# Fitting a minibinder to a bacterial VOC family protein

A surface rich in alanine and glycine poses a chemical problem: it offers few large side chains to grip, and any polar backbone that a binder covers must give up its water. This site on a bacterial VOC (vicinal oxygen chelate) family protein mixes such small residues with leucines and a few acidic groups. The binder is a helical miniprotein of 80 residues.

Target sequence: MAHLVTSIAHIGIRVHDLTRAEAFYALLGFEHVMGPVGPEPVAIISHPAGIEINLVLNAPAADTPNVLMDVPVKKPGITHFALRVTDLEAVQALLEGAGVTVTEGPINFPNGGRAFFVRDPDGNVVELNWAPKAAS

Starting binder: MKRKMSEETKEDLRRLIKAAKTGKDGDQEAVELMYRIAKNYLGYEHLTLKALRKASKAGYVTIEGVKKFAEFAERRLKEE

Here is the predicted structure of the unmutated complex.
Amino acid sequence: MAHLVTSIAHIGIRVHDLTRAEAFYALLGFEHVMGPVGPEPVAIISHPAGIEINLVLNAPAADTPNVLMDVPVKKPGITHFALRVTDLEAVQALLEGAGVTVTEGPINFPNGGRAFFVRDPDGNVVELNWAPKAAS
Amino acid sequence: MKRKMSEETKEDLRRLIKAAKTGKDGDQEAVELMYRIAKNYLGYEHLTLKALRKASKAGYVTIEGVKKFAEFAERRLKEE
Repeated sequence: MAHLVTSIAHIGIRVHDLTRAEAFYALLGFEHVMGPVGPEPVAIISHPAGIEINLVLNAPAADTPNVLMDVPVKKPGITHFALRVTDLEAVQALLEGAGVTVTEGPINFPNGGRAFFVRDPDGNVVELNWAPKAAS
Repeated sequence: MKRKMSEETKEDLRRLIKAAKTGKDGDQEAVELMYRIAKNYLGYEHLTLKALRKASKAGYVTIEGVKKFAEFAERRLKEE
């Protein structure tokens, strides 16, 4: 059956510095594809598994708190995104070996899944997520 | 599926442990050894040495982090 919506095309995130952001996402296997282009501007990075991120480069050059996650007043918005991984402990070890701090977790979900959270250099929240395979 | 650690990777791990005791943040030998272990033993098929070196130049690779990674790899070896 064909579906009118088939997948996520990309996730857009705002970052202060392209080089710093690309270095972080390279740890997770993302590579530069295109840009910066356009008026904002935007650079595109991609993972061979079919994941695309648009890095929006129009944030001021200043460290600021995450406006959704690091404030006392909870507002609607996109709080994070999650990347499915095949070996959560190995990804955690690689990220920690590369100096990335785990900001929350590892946590266990009721469905048997597990996750931990990190921040990119600009405070965007990234979840690393493992799910058990469906029982046969 | 977990891989068995080759003799080459065991040697890489021994060298990484030594580097963690004597090296400094950004030690490029440690970066390369972490890459080799991650790719060849832990199955990071899409990780490249260029990517890990970029992260290292950005200040992410620390000697404490190298030690934690080496300890993880040792634990996986003992689980074999």

Every structure and effect described here comes from a computer model's assessment of the interface, not from measurement.

At the start, binder helix 3 lies against target Ala23, Ala26 and Leu27, while helix 4 meets the target stretch from Asp87 to Leu94. Each variant makes one substitution in the working design, meaning the best binder so far.

## Tyr44Ile

Binder Tyr44, in a loop, rests against target Ala90, Val91 and Leu94 and hydrogen bonds to the backbone of Ala90 and Val91. With isoleucine here, the prediction is essentially no change from the working design, so tyrosine stays.

Ile44 keeps only the Leu94 contact. This suggests that the tyrosine's other interactions contribute little overall.

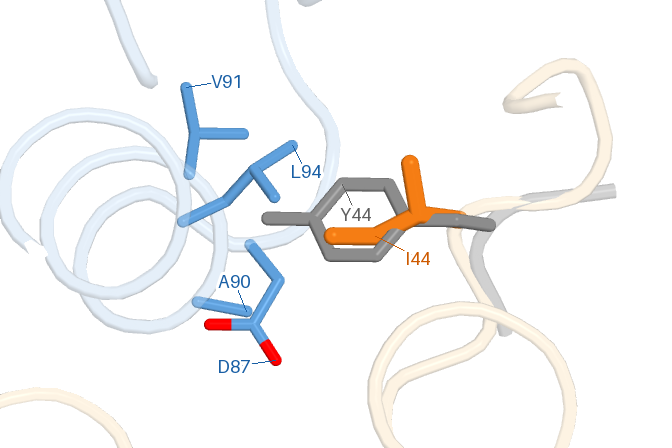
Tyr44Ile, with the old side chain in gray, the new one in orange, and target Asp87, Ala90, Val91 and Leu94 in blue. Throughout, dashed lines are the polar contacts of just the one model drawn; the discussion ignores those that don't recur across predictions.

## Val61Phe

Val61, in another binder loop, contacts target Ala98. Against the working design, the Val61Phe variant wins on predicted affinity by a wide margin and is carried forward.

Phe61 retains Ala98, forms a backbone-to-backbone hydrogen bond with it and reaches target Leu27. Neighboring binder Tyr60 loses its backbone hydrogen bond to target Gly99 but gains Ala23 and Leu27. The larger ring probably helps the loop settle across both target helices, burying more nonpolar surface.

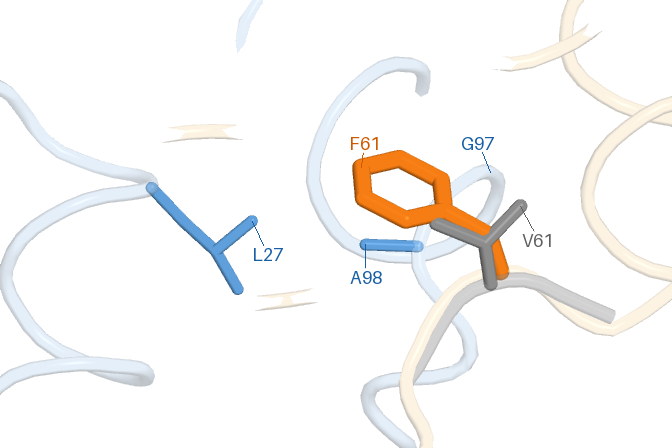
Val61Phe with target Leu27, Gly97 and Ala98.

## Gly65His

Gly65, in binder helix 4, only grazes target Glu96 and Gly97. Applied to this binder, Gly65His is predicted to be highly detrimental to binding.

His65 lies against target Gly97, Ala98 and Gly99, yet added contact need not mean a better fit. Glycine may let the helix approach this part of the target more closely than a bulkier residue comfortably can.

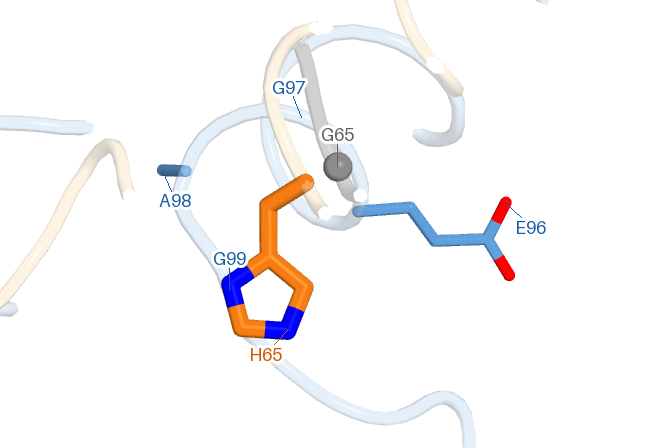
Gly65His with target Glu96, Gly97, Ala98 and Gly99.

## Phe69Val

Binder Phe69 extends from helix 4 onto target Ala93 and Leu94. The Phe69Val variant is one to drop, as it is expected to bind far more weakly.

Val69 only brushes target Ala93 and Gly97. Binder Phe61 picks up Leu94, but binder Met34 loses Gly97. Valine seems too short to fill the space the ring occupied.

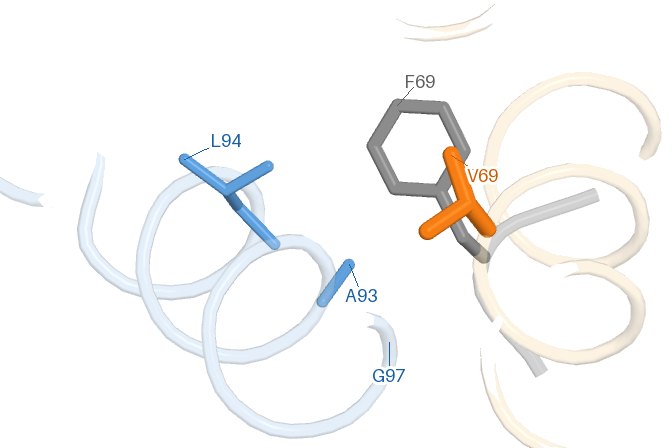
Phe69Val with target Ala93, Leu94 and Gly97.

## Phe72Leu

A turn further along helix 4, binder Phe72 covers target Glu89, Ala90 and Ala93. Phe72Leu is computed to be a regression from the working design.

Leu72 touches the same residues, and binder Arg75 gains a salt bridge to target Glu89, so the contacts alone do not explain the loss. A broad ring may cover these alanines more fully than a branched chain does.

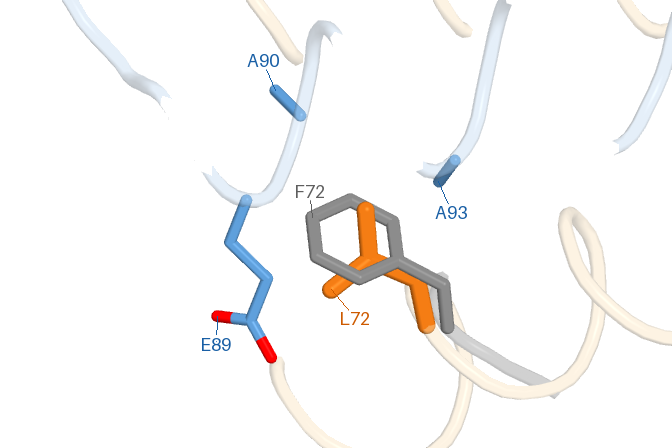
Phe72Leu with target Glu89, Ala90 and Ala93.

## Tyr60Trp

Binder loop residue Tyr60 now nestles among target Ala23, Phe24, Leu27, Ala98 and Val100. Against the working design, the Tyr60Trp variant loses on predicted affinity.

Trp60 keeps Phe24, Ala98 and Val100 and adds Gly99, but gives up Ala23 and Leu27. Its larger ring system apparently cannot sit as tyrosine does between the two sides of the site.

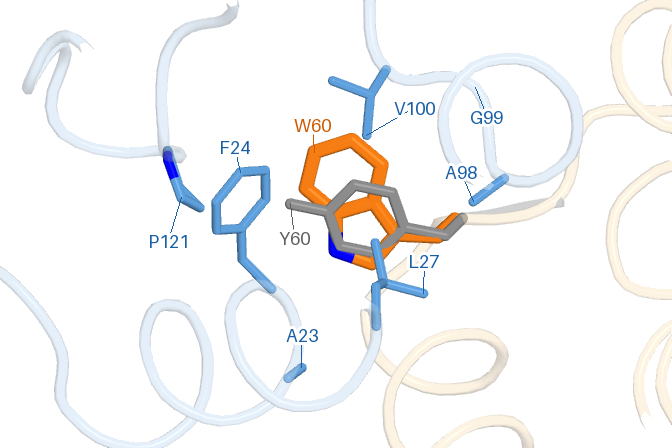
Tyr60Trp with target Ala23, Phe24, Leu27, Ala98, Gly99, Val100 and Pro121.

## Ala51Val

Ala51, in binder helix 3, meets target Ala26. Ala51Val is predicted to be strongly detrimental to binding.

Val51 still contacts Ala26, leaving no obvious cause among the contacts. Valine branches close to the backbone and suits helices less well than alanine, so crowding or strain in helix 3 is plausible.

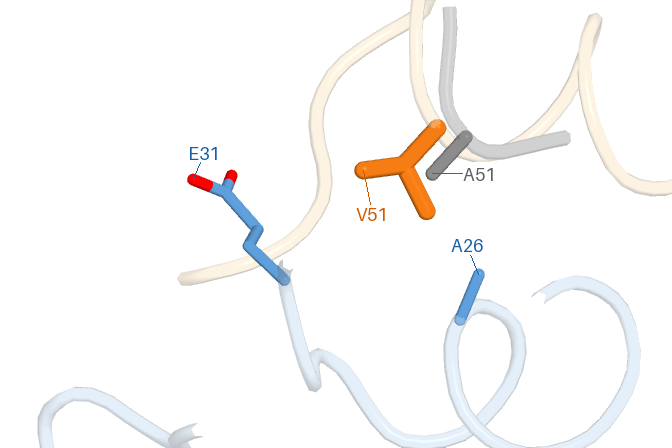
Ala51Val with target Ala26 and Glu31.

## Val66Met

Binder Val66, in helix 4, makes only glancing contact with target Gly97. The Val66Met variant brings no real gain or loss in modelled binding, and valine stays.

Met66 skims Gly97 just as lightly. The longer side chain appears to find no additional target surface.

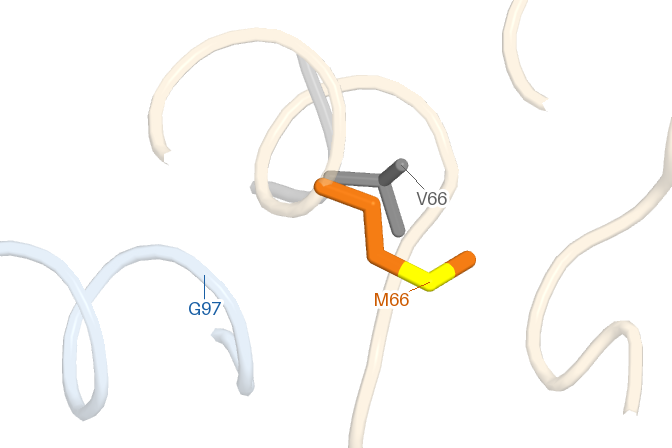
Val66Met with target Gly97.

## Tyr60Val

This substitution puts a small branched side chain in place of binder Tyr60, which spans target Ala23, Phe24, Leu27, Ala98 and Val100. The predicted result is a large regression from the working design.

Val60 scarcely reaches target Ala98 and Gly99, and binder Phe61 loses Leu27. New contacts from binder Leu47 to target Leu27 and from binder Arg75 to target Glu89 do not compensate. Tyrosine likely both fills this space and helps position its aromatic neighbor.

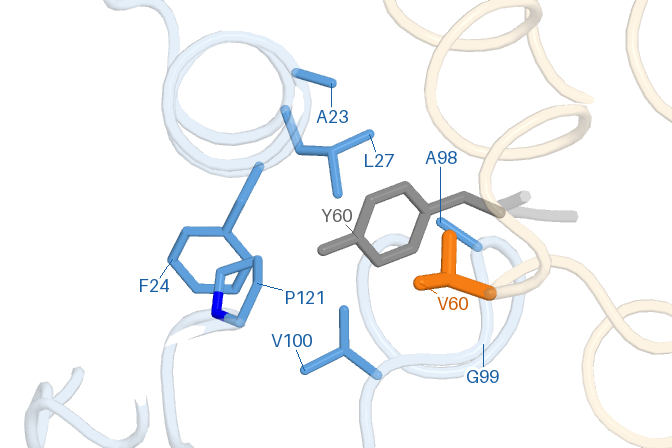
Tyr60Val with target Ala23, Phe24, Leu27, Ala98, Gly99, Val100 and Pro121.

## His46Glu

His46, in a binder loop, leans on target Pro48. The His46Glu variant comes out ahead on predicted affinity, and the substitution joins Val61Phe in the working design.

Glu46 keeps Pro48 while also touching and hydrogen bonding to target His47. Elsewhere, the backbones of binder Val66 and target Gly97 form a hydrogen bond. A carboxylate is a good acceptor for a histidine NH, and that pairing may secure this edge of the interface.

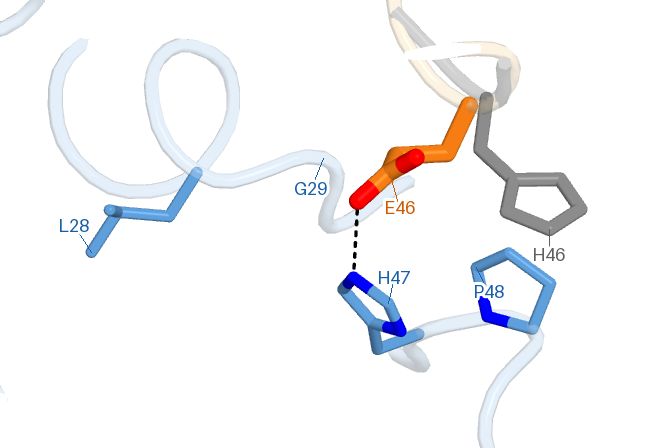
His46Glu with target Leu28, Gly29, His47 and Pro48.

## Thr62Ile

Binder loop residue Thr62 lightly touches target Gly97, Ala98 and Gly99. In this binder, Thr62Ile is predicted to be detrimental to binding.

Ile62 makes firmer contact with Gly99, which does not explain the decline. Threonine's hydroxyl may help organize the loop ahead of helix 4, something isoleucine cannot do.

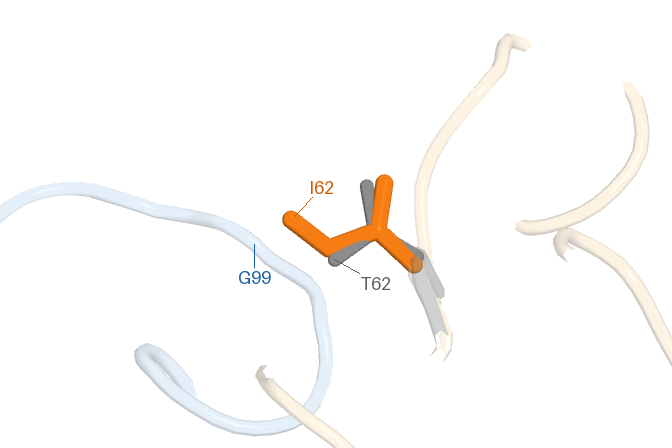
Thr62Ile with target Gly99.

## Gly65Asn

Binder Gly65, on the helix 4 face that skirts target Glu96 and Gly97, here becomes asparagine. The variant is dropped, with far weaker predicted binding.

Asn65 contacts target Gly97 and Gly99, and binder Leu47 gains target Leu94. Meanwhile, binder Glu46 loses its hydrogen bond to His47, and binder Leu52 loses target Leu27. Together with the histidine result, this suggests that bulk at position 65 disturbs how the binder sits.

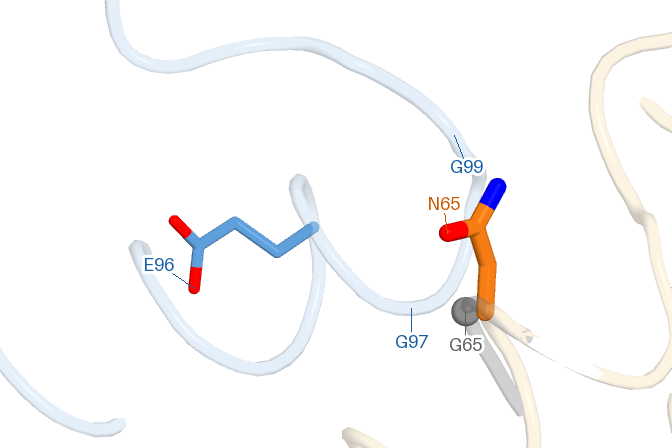
Gly65Asn with target Glu96, Gly97 and Gly99.

## Thr48Val

Thr48, in the binder loop before helix 3, has only marginal contact with target Glu31. Thr48Val is computed to be a severe regression from the working design.

The variant cannot be placed reliably on the target, so its contacts are unknown. Valine resembles threonine in shape but lacks the hydroxyl, which might cap the start of helix 3.

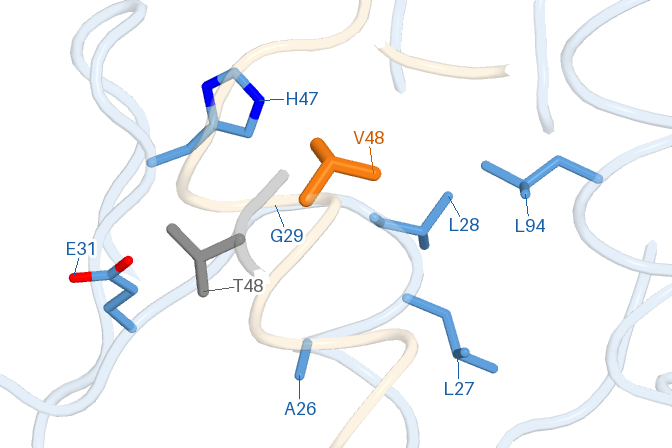
Thr48Val laid onto the earlier design's pose, with target Ala26, Leu27, Leu28, Gly29, Glu31, His47 and Leu94.

## Ala73Ile

Ala73, in binder helix 4, has no consistent contact with the target. Against the working design, the Ala73Ile variant wins on predicted affinity and is carried forward.

Ile73 also stays clear of the target. Binder Glu46 gains target Gly29, while binder Tyr44 loses its packing against Ala90 and Val91 and its hydrogen bond to the Val91 backbone. These shifts do not clearly explain the gain. Isoleucine may improve packing within the binder and so adjust the surface it presents.

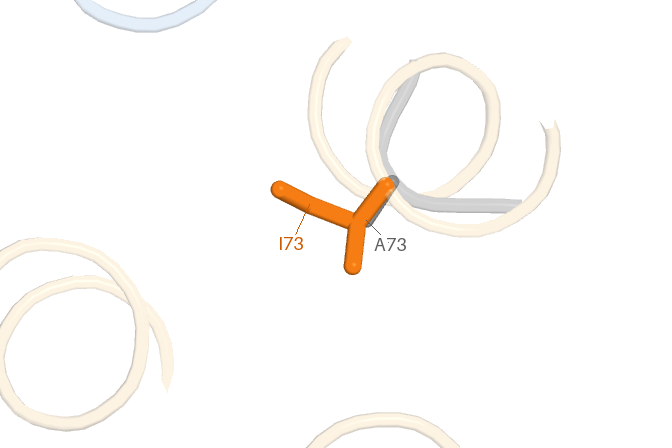
Ala73Ile, with no target residue close enough to be drawn.

## Tyr60Met

Here a flexible methionine replaces binder Tyr60, whose ring meets target Ala23, Phe24, Leu27, Ala98 and Val100. Tyr60Met is predicted to harm binding.

Met60 holds only Leu27. Binder Leu47, Lys54 and Phe61 gain target Leu27, Ala23 and Gly97, respectively, but binder Leu52 loses Leu27 and binder Val66 loses its backbone hydrogen bond to Gly97. A slender chain seemingly cannot replace the breadth of the ring.

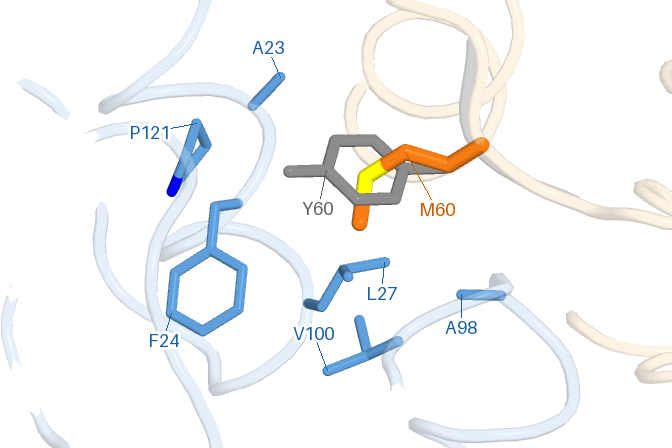
Tyr60Met with target Ala23, Phe24, Leu27, Ala98, Val100 and Pro121.

## Leu47Val

Binder loop residue Leu47 sits loosely beside target Ala26, Leu27, Gly29 and Leu94. The Leu47Val variant is one to discard, as it is expected to bind much more weakly.

Val47 retains only a faint touch on Leu27, and binder Leu52 loses that same target residue. Leucine's extra length may support the packing between the loop and helix 3.

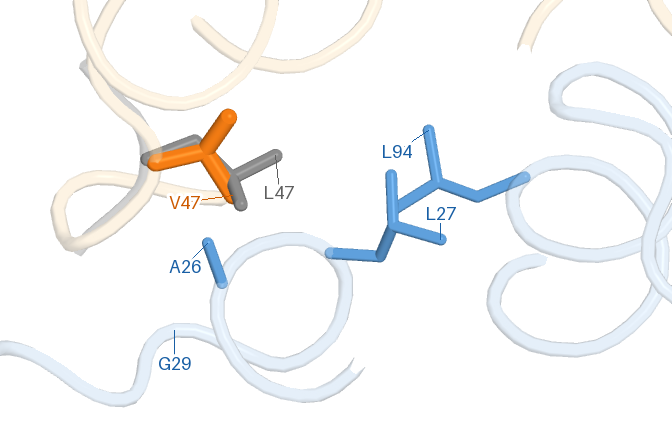
Leu47Val with target Ala26, Leu27, Gly29 and Leu94.

## His46Glu/Val61Phe/Ala73Ile

The best design overall carries His46Glu/Val61Phe/Ala73Ile. It is predicted to bind far better than the starting binder, and its interface is modelled with confidence.

Final binder: MKRKMSEETKEDLRRLIKAAKTGKDGDQEAVELMYRIAKNYLGYEELTLKALRKASKAGYFTIEGVKKFAEFIERRLKEE

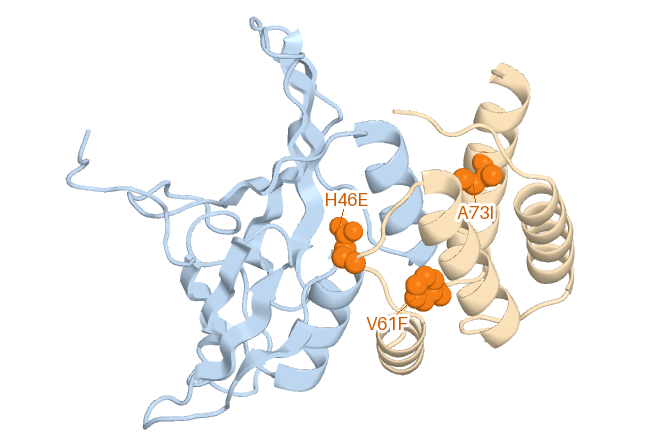
The final complex, with the target in pale blue, the binder in pale orange and the His46Glu/Val61Phe/Ala73Ile side chains as orange spheres.

## What this target wants from a binder

The predictions favor aromatic rings laid across the target's nonpolar surface. Binder Tyr60 and Phe61 both bridge target Leu27 and Ala98, and at position 60 tyrosine outperforms tryptophan, methionine and especially valine. On binder helix 4, Phe69 covers target Ala93 and Leu94, and Phe72 covers Glu89, Ala90 and Ala93. Each is favored over the smaller aliphatic residue tried in its place.

Around these rings, the predictions favor glutamate at binder position 46, where it can hydrogen bond to target His47. The final model also has backbone hydrogen bonds from binder Phe61 and Val66 to target Ala98 and Gly97, respectively. Binder Arg76 forms salt bridges with target Asp87 and Glu89, although no variant tests their worth.

Binder residues with little direct contact matter too. The predictions favor isoleucine at 73, leucine at 47 and threonine at 48 and 62, perhaps because they hold the binder in shape. They argue against removing those threonine hydroxyls, and strongly against adding bulk at Ala51 or Gly65, where the binder appears to need small residues to sit close to the target.